Mutations in a minibinder against a 3D domain-containing protein

The target is a 3D domain-containing protein from Phragmitibacter flavus.

Target sequence: MGRLVLGFCLIGWLTGCGRSLPPFEPPMQRAPFQQVRATAYTHSERDHWKYGRRSALGTPLRAGEMNSAAADWSRWPAGTVFRVMETGQLYQVDDYGWALSGTNTIDLYKPDRSQMNAWGVRRVNLQILHWGDPRESWRVLYPRREHKHVARMLKQMR

Starting binder, the first parent: SSFEDYDYSDYGDEDDEDYEPVDPGLTKEDLRLMREYGKENVKDMPKEQRRNFLRFYRYLKRKLQ

Here is the predicted structure of the unmutated complex.
Amino acid sequence: MGRLVLGFCLIGWLTGCGRSLPPFEPPMQRAPFQQVRATAYTHSERDHWKYGRRSALGTPLRAGEMNSAAADWSRWPAGTVFRVMETGQLYQVDDYGWALSGTNTIDLYKPDRSQMNAWGVRRVNLQILHWGDPRESWRVLYPRREHKHVARMLKQMR
Amino acid sequence: SSFEDYDYSDYGDEDDEDYEPVDPGLTKEDLRLMREYGKENVKDMPKEQRRNFLRFYRYLKRKLQ
Repeated sequence: MGRLVLGFCLIGWLTGCGRSLPPFEPPMQRAPFQQVRATAYTHSERDHWKYGRRSALGTPLRAGEMNSAAADWSRWPAGTVFRVMETGQLYQVDDYGWALSGTNTIDLYKPDRSQMNAWGVRRVNLQILHWGDPRESWRVLYPRREHKHVARMLKQMR
Repeated sequence: SSFEDYDYSDYGDEDDEDYEPVDPGLTKEDLRLMREYGKENVKDMPKEQRRNFLRFYRYLKRKLQ
């Protein structure tokens, strides 16, 4: 309900809380090997979430044999599995975010701030092992379409 | 496979000397798939993407052969 009109939610909410999306980048061609900008993220231990940290799918964020990743789901649908070839680590796309919508950047979940900072920003080779189902991504995203970053993804998925 | 020793020598390699990823545990099949993909696509990659692809490919080839 993006039509909530509380005095507190005035002008800022109509323009997406004053936050602009990143500049739109042309999508990469689907390919089994892709060269991307990879950043890292974590949830603070002081996060107000009660138990664990959760992906946009509602599942726990993972760091282990399979690791969580965030991306624009119009480019890498949720469920997409890739390997960062430089580290050999496997990732599954299960998250998204404002800073990633409309971009070719992939954000790699790290279990703590030290590992996140050690990663920094790198250009890496992805080996795509499995493409997620965009119909399932649509089903998850559509109820959230009032948010600008989600709307941008949905528009690209048609 | 028909191109097991292909090395993309025509594209230069000035960045390769300092390039040492952690051992990723990849296989000769991964190398072969990467090689075959590159033969169809490396000429059309944007410069930065091509550099990253080839640098890693040559690293992997060296480690597995």

All structures and changes in binding described here are computed predictions, unconfirmed by measurement.

The first variant carries M45→H and Q49→I. The binder's loop residue M45 grazes target Q35, and Q49, in helix 3, rests against the same residue. Where these mutations are made, predicted affinity falls steeply. No reliable bound arrangement emerges. A branched hydrocarbon may be a poor neighbour for the amide of target Q35, though the histidine could also be responsible.

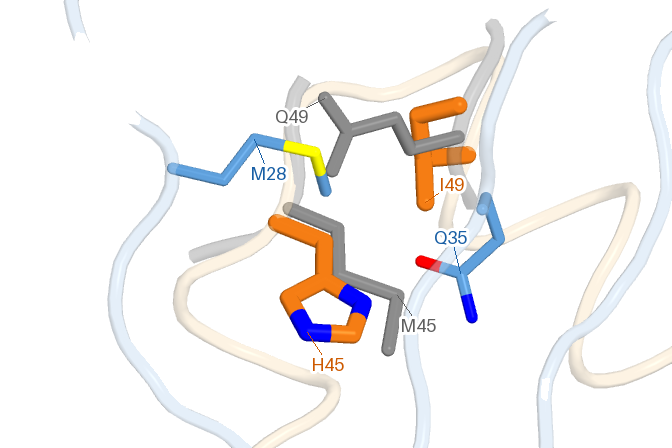
Q49→I and M45→H near target M28 and Q35, overlaid on the parent's pose, with old side chains gray, new ones orange and target residues blue. Only one of the repeated predictions is pictured each time, with dashes for its possible hydrogen bonds; some don't hold up in repeat predictions, and the text doesn't count them.

Next come P24→F, in the loop that lies against target T87, and F56→Y, in helix 3 against target M85 and E86. The binder carrying them is predicted to underperform the parent by a wide margin. Its placement is uncertain. Losing proline frees the loop backbone, and tyrosine adds a hydroxyl that may be hard to accommodate.

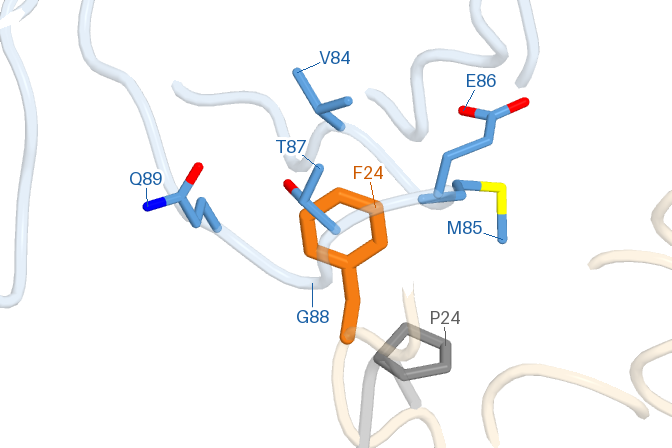
P24→F overlaid on the parent's pose, near target M85, E86 and T87.

D23→N alters a loop residue with no lasting target contact, while F56→M replaces the ring beside target M85 and E86. In the model, the pair appears to improve binding greatly. N23 hydrogen-bonds to the backbone of target M85 and lies against T87 and G88, while M56 keeps the old contacts and reaches target N125. The binder's Y19 and V22 also engage target E86. Removing a negative charge near that glutamate may let the loop settle, and flexible methionine may fit better than a ring. This variant becomes the parent.

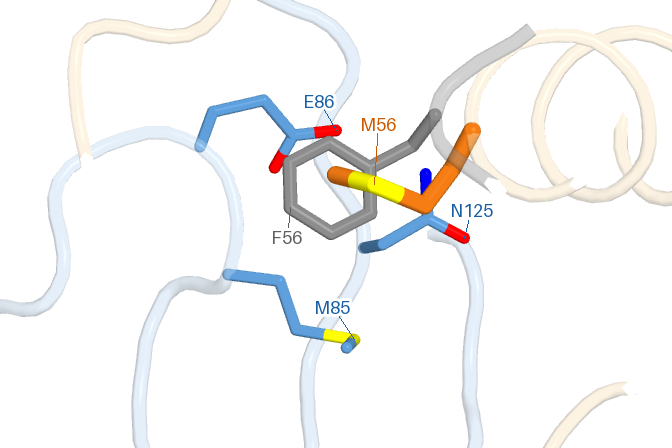
F56→M with target M85, E86 and N125.

L33→I, E48→I and R55→W are tried together. L33, in helix 2, leans on target F33; in helix 3, E48 forms a salt bridge with target R123 and R55 hydrogen-bonds to its backbone. Computed affinity is much worse. The model cannot place the binder with confidence, perhaps because hydrophobic side chains replace the polar partners of target R123.

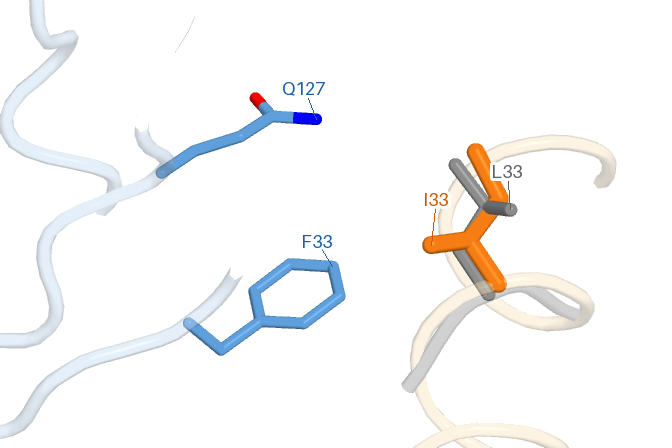
L33→I overlaid on the parent's pose, near target F33 and Q127.

N23→S shortens the residue bonded to the backbone of target M85, and L33→D puts a charge against target F33. This variant's predicted grip is looser than the parent's. S23 only brushes target M85, while D33 still meets the ring. Serine is probably too short to replace asparagine, and a carboxylate would be expected to suit an aromatic face less well than leucine.

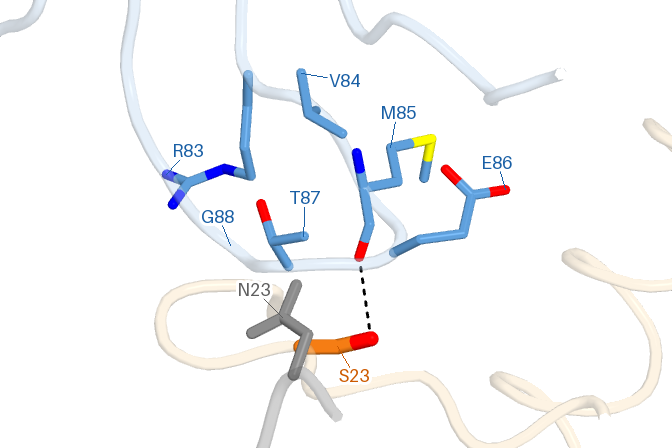
N23→S with target M85, T87 and G88.

E48→K reverses the charge paired with target R123, and Q49→S shortens the side chain against target Q35. Given these mutations, the variant is expected to fall short of the parent. S49 retains its contact, but K48 scarcely reaches the arginine, plausibly through repulsion. The binder's N23 also loses its hold on the target, a distant effect that the local contacts do not explain.

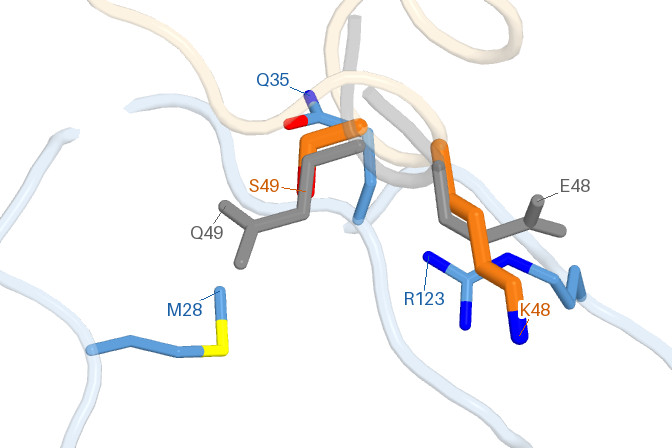
Q49→S and E48→K with target M28, Q35 and R123.

Y19→H, N23→M and R55→D replace side chains that hydrogen-bond to target E86, the M85 backbone and the R123 backbone, respectively. With these in place, predicted affinity drops sharply. H19 and D55 make no lasting contact, and M23 touches target M85 and E86 without a hydrogen bond. The binder's V22 and N52 lose backbone bonds, and its F53 shifts from target Q35 to F33. The loss of so much polar anchoring is the likely cause.

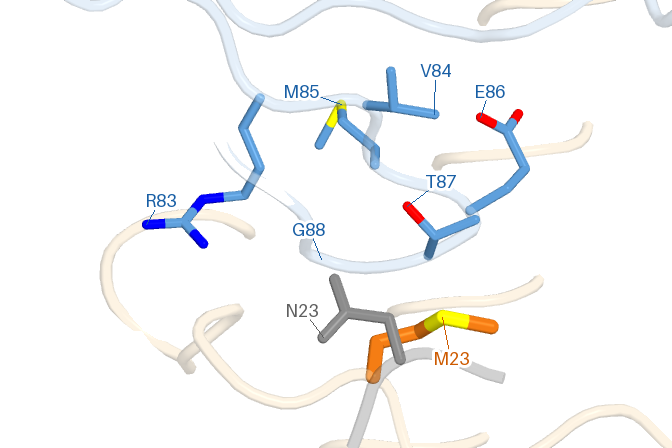
N23→M with target M85, E86 and T87.

Q49→L and R55→H change the helix 3 residues that meet target Q35 and the R123 backbone. The resulting binder is predicted to perform far below the parent. It finds no dependable pose. Leucine again offers hydrocarbon to a polar neighbour, and histidine lacks arginine's reach.

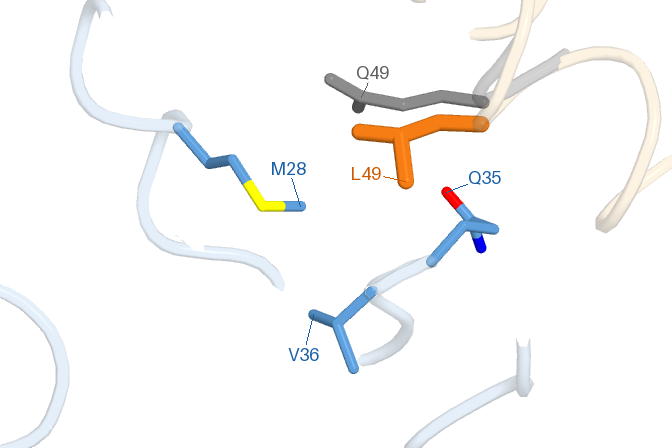
Q49→L overlaid on the parent's pose, near target M28 and Q35.

The next variant combines L26→F, N52→Q and F53→L. Loop residue L26 touches target M85; N52 and F53 lie against target Q35, and N52 also has a backbone hydrogen bond with target N125. The combination appears, by computation, to impair binding severely. With no trustworthy pose, crowding by the larger residues at 26 and 52 is only a possibility.

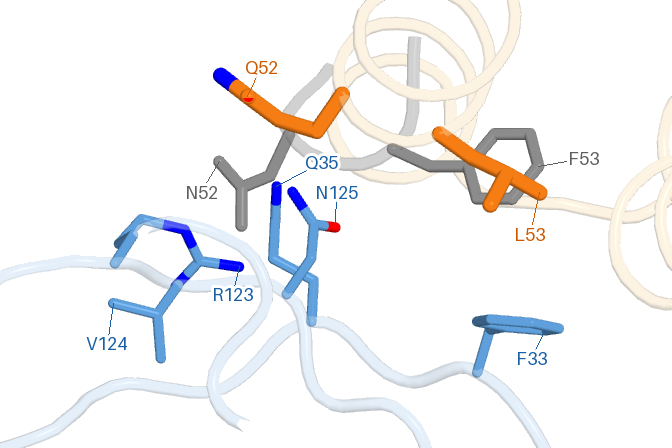
N52→Q and F53→L with target F33, Q35 and N125.

L26→E introduces an acid beside target M85, and E48→D shortens the acid paired with target R123. Predicted affinity worsens greatly. The bound arrangement is unresolved. Charge is likely a poor match for methionine, and aspartate may not span the distance to the arginine.

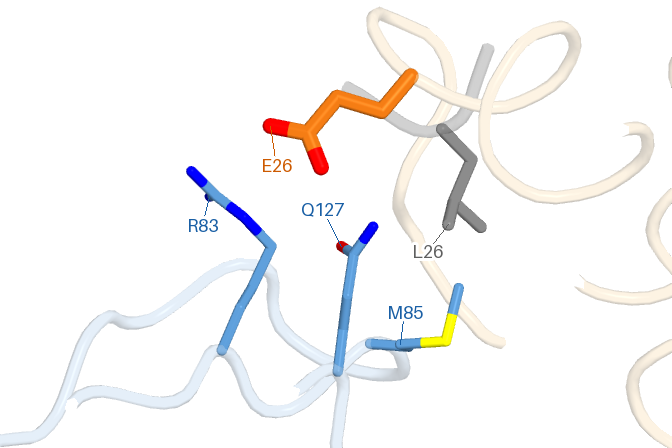
L26→E overlaid on the parent's pose, near target R83 and M85.

N23→D restores the starting residue by the backbone of target M85. It comes with Y37→R, where helix 2 covers target A31, P32 and F33, and N52→H, beside target Q35 and N125. The modelled grip is far looser than before. No convincing complex forms. Aspartate cannot donate asparagine's hydrogen bond, and arginine brings charge to a nonpolar patch.

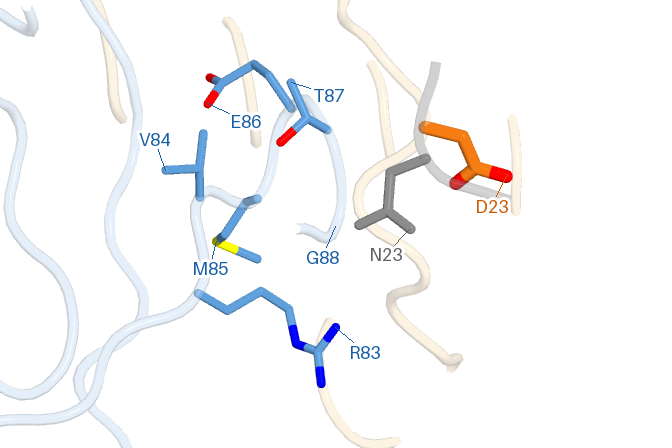
N23→D overlaid on the parent's pose, near target M85, E86 and T87.

D30→A and Q49→A trim two polar side chains. D30, in helix 2, touches target M85 and hydrogen-bonds to Q127, while Q49 meets target Q35. Given this pair, binding is expected to fall far short of the parent's. The pose is uncertain, possibly because methyl groups offer neither the reach nor the polarity of the originals.

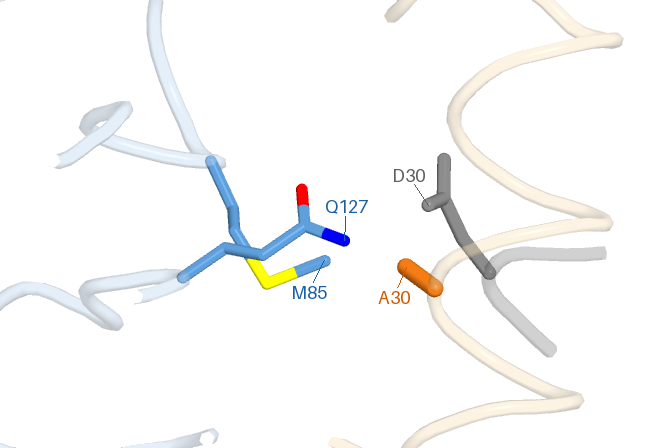
D30→A overlaid on the parent's pose, near target M85 and Q127.

N23→D returns at the bond to target M85, now with L33→Y against target F33 and M56→Y against target M85, E86 and N125. Where these are combined, computed affinity plunges. The binder has no settled placement. Undoing the asparagine and returning a ring to position 56 plausibly forfeits the earlier gain.

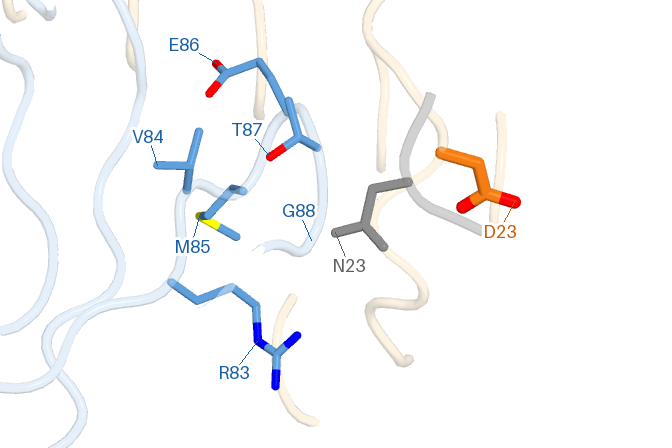
N23→D overlaid on the parent's pose, near target M85, T87 and G88.

M34→K changes a helix 2 residue touching target F33 and M85, Y37→F removes a hydroxyl by target A31, P32 and F33, and E48→Y replaces the partner of target R123. This binder is predicted to underperform the parent badly. No pose is well supported. Lysine between hydrophobic residues is a reasonable suspect, although its effect is not isolated.

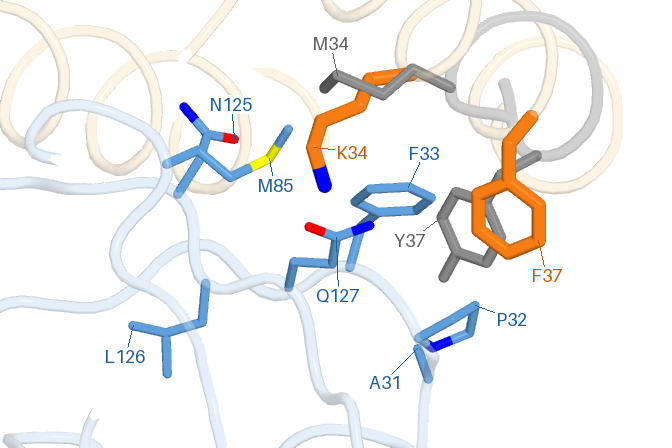
Y37→F and M34→K overlaid on the parent's pose, near target P32, F33 and M85.

L26→M and D30→G alter neighbours of target M85, the latter also bonded to Q127, while E48→S shortens the partner of target R123. The modelled effect is a severe impairment of binding. The complex is poorly defined. Glycine may destabilize helix 2, compounding the loss of polar contacts.

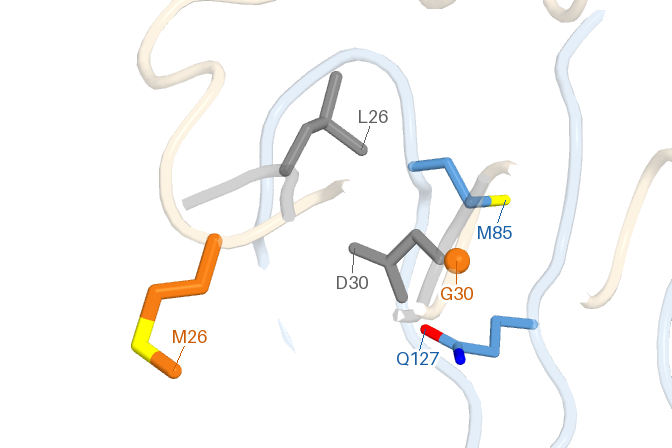
L26→M and D30→G overlaid on the parent's pose, near target M85 and Q127.

L26→I and L33→F reshape the leucines against target M85 and F33, respectively. Predicted affinity is far lower. The model gives no firm pose. Since both replacements remain hydrophobic, shape probably matters at one or both sites.

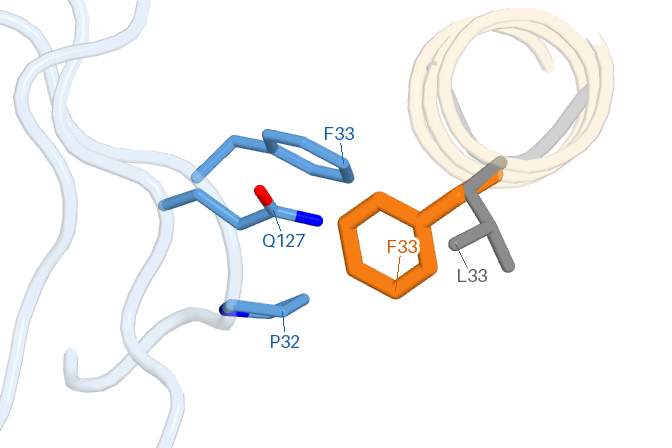
L33→F overlaid on the parent's pose, near target P32 and F33.

V22→K changes a loop residue whose backbone bonds to that of target E86, and Q49→E turns the amide beside target Q35 into an acid. The variant's predicted grip is tighter than before. E49 keeps its contact, the binder's P24 meets target T87, and its F53 meets target F33. However, K22 only skims target E86, and N23 loses its contacts, so the contacts do not readily explain the gain. Lysine may complement the charge of target E86, and glutamate preserves glutamine's length and polarity. This variant becomes the parent.

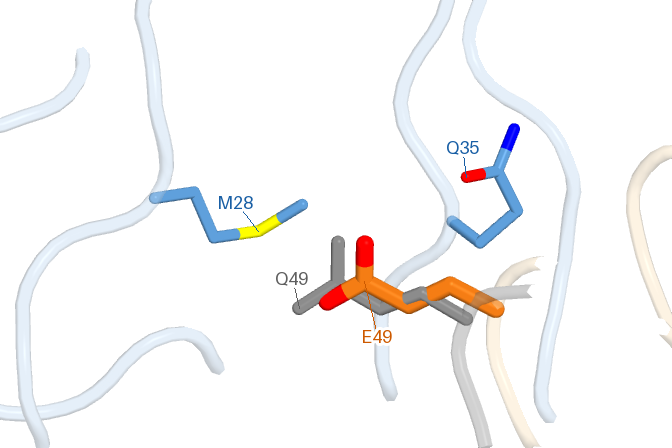
Q49→E with target M28 and Q35.

G25→N, M34→F and N52→S follow. Loop residue G25 has no lasting contact, M34 touches target F33 and M85, and N52 meets target Q35 and N125. Given these mutations, the variant is expected to surpass the parent. N25 grazes target R83, and F34 extends the old contacts to target N125. S52 keeps the backbone bond, adds a further hydrogen bond to target N125 and touches R123. The binder's K22 and N23 bond again to the target's M85–E86 backbone, although P24 leaves target T87, D30 loses its bond to target Q127 and E48 loses its salt bridge. A fuller hydrophobic contact and a compact hydroxyl plausibly allow a closer fit. All three mutations are carried forward.

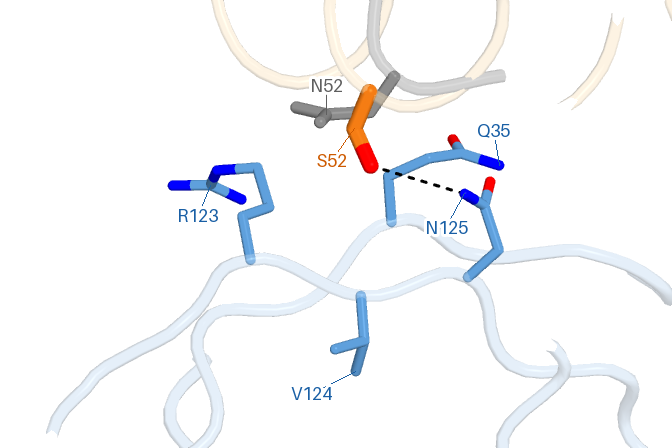
N52→S with target Q35, R123 and N125.

S2→D lies near the binder's N terminus and L64→F at the end of helix 3, and neither original residue steadily touches the target. With these mutations, predicted affinity is essentially preserved. The replacements also stay clear of the target, which probably explains the result, and the parent is retained.

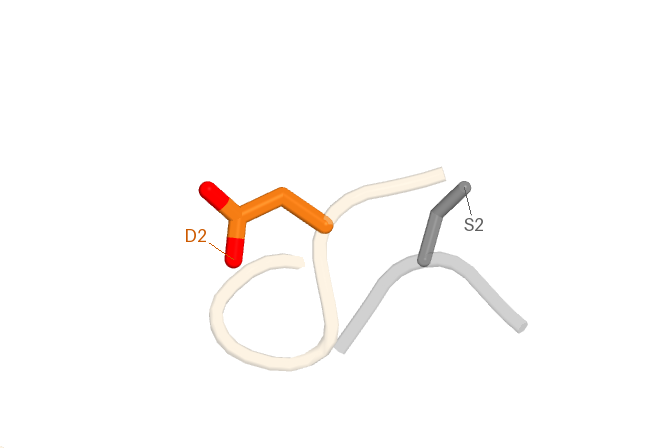
S2→D, with no target residue close enough to be drawn.

The best design carries V22→K, D23→N, G25→N, M34→F, Q49→E, N52→S and F56→M. It has a confidently modelled interface and is predicted to bind far better than the starting binder.

Final sequence: SSFEDYDYSDYGDEDDEDYEPKNPNLTKEDLRLFREYGKENVKDMPKEERRSFLRMYRYLKRKLQ

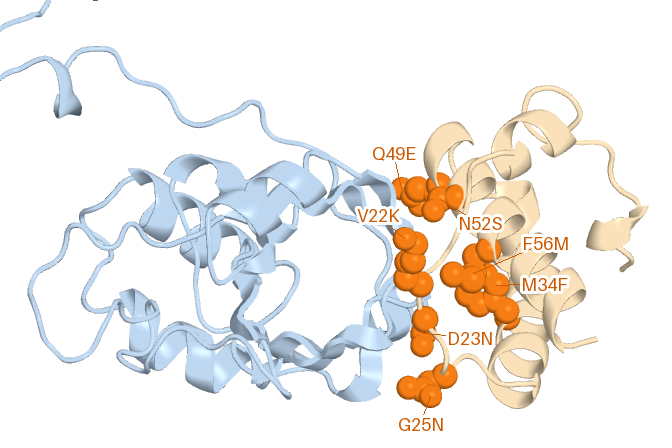
The final complex, with the target pale blue, the binder pale orange and side chains that differ from the start as orange spheres.

Because the mutations come in groups, preferences at individual positions remain inferences. The predictions favor a hydrophobic centre over target F33 and M85, supplied by binder L26, L33, F34 and M56, with Y37 extending it across target A31 and P32. Around this they favor polar recognition. In the binder's loop, Y19 and the backbone of K22 engage target E86, and neutral N23 bonds to the M85–E86 backbone. Binder D30 forms a salt bridge with target R83. In helix 3, a small hydroxyl at 52 suits target N125, a long polar side chain at 49 and the ring of F53 lie against target Q35, and glutamate at 48 remains beside target R123 even without a salt bridge.

The predictions disfavor combinations that put charge into the hydrophobic centre, replace the leucines at 26 and 33, place tyrosine at 56, make 49 short or nonpolar, or give up N23, D30, E48 or R55. The mutations tried at the ends of the chain make no appreciable predicted difference.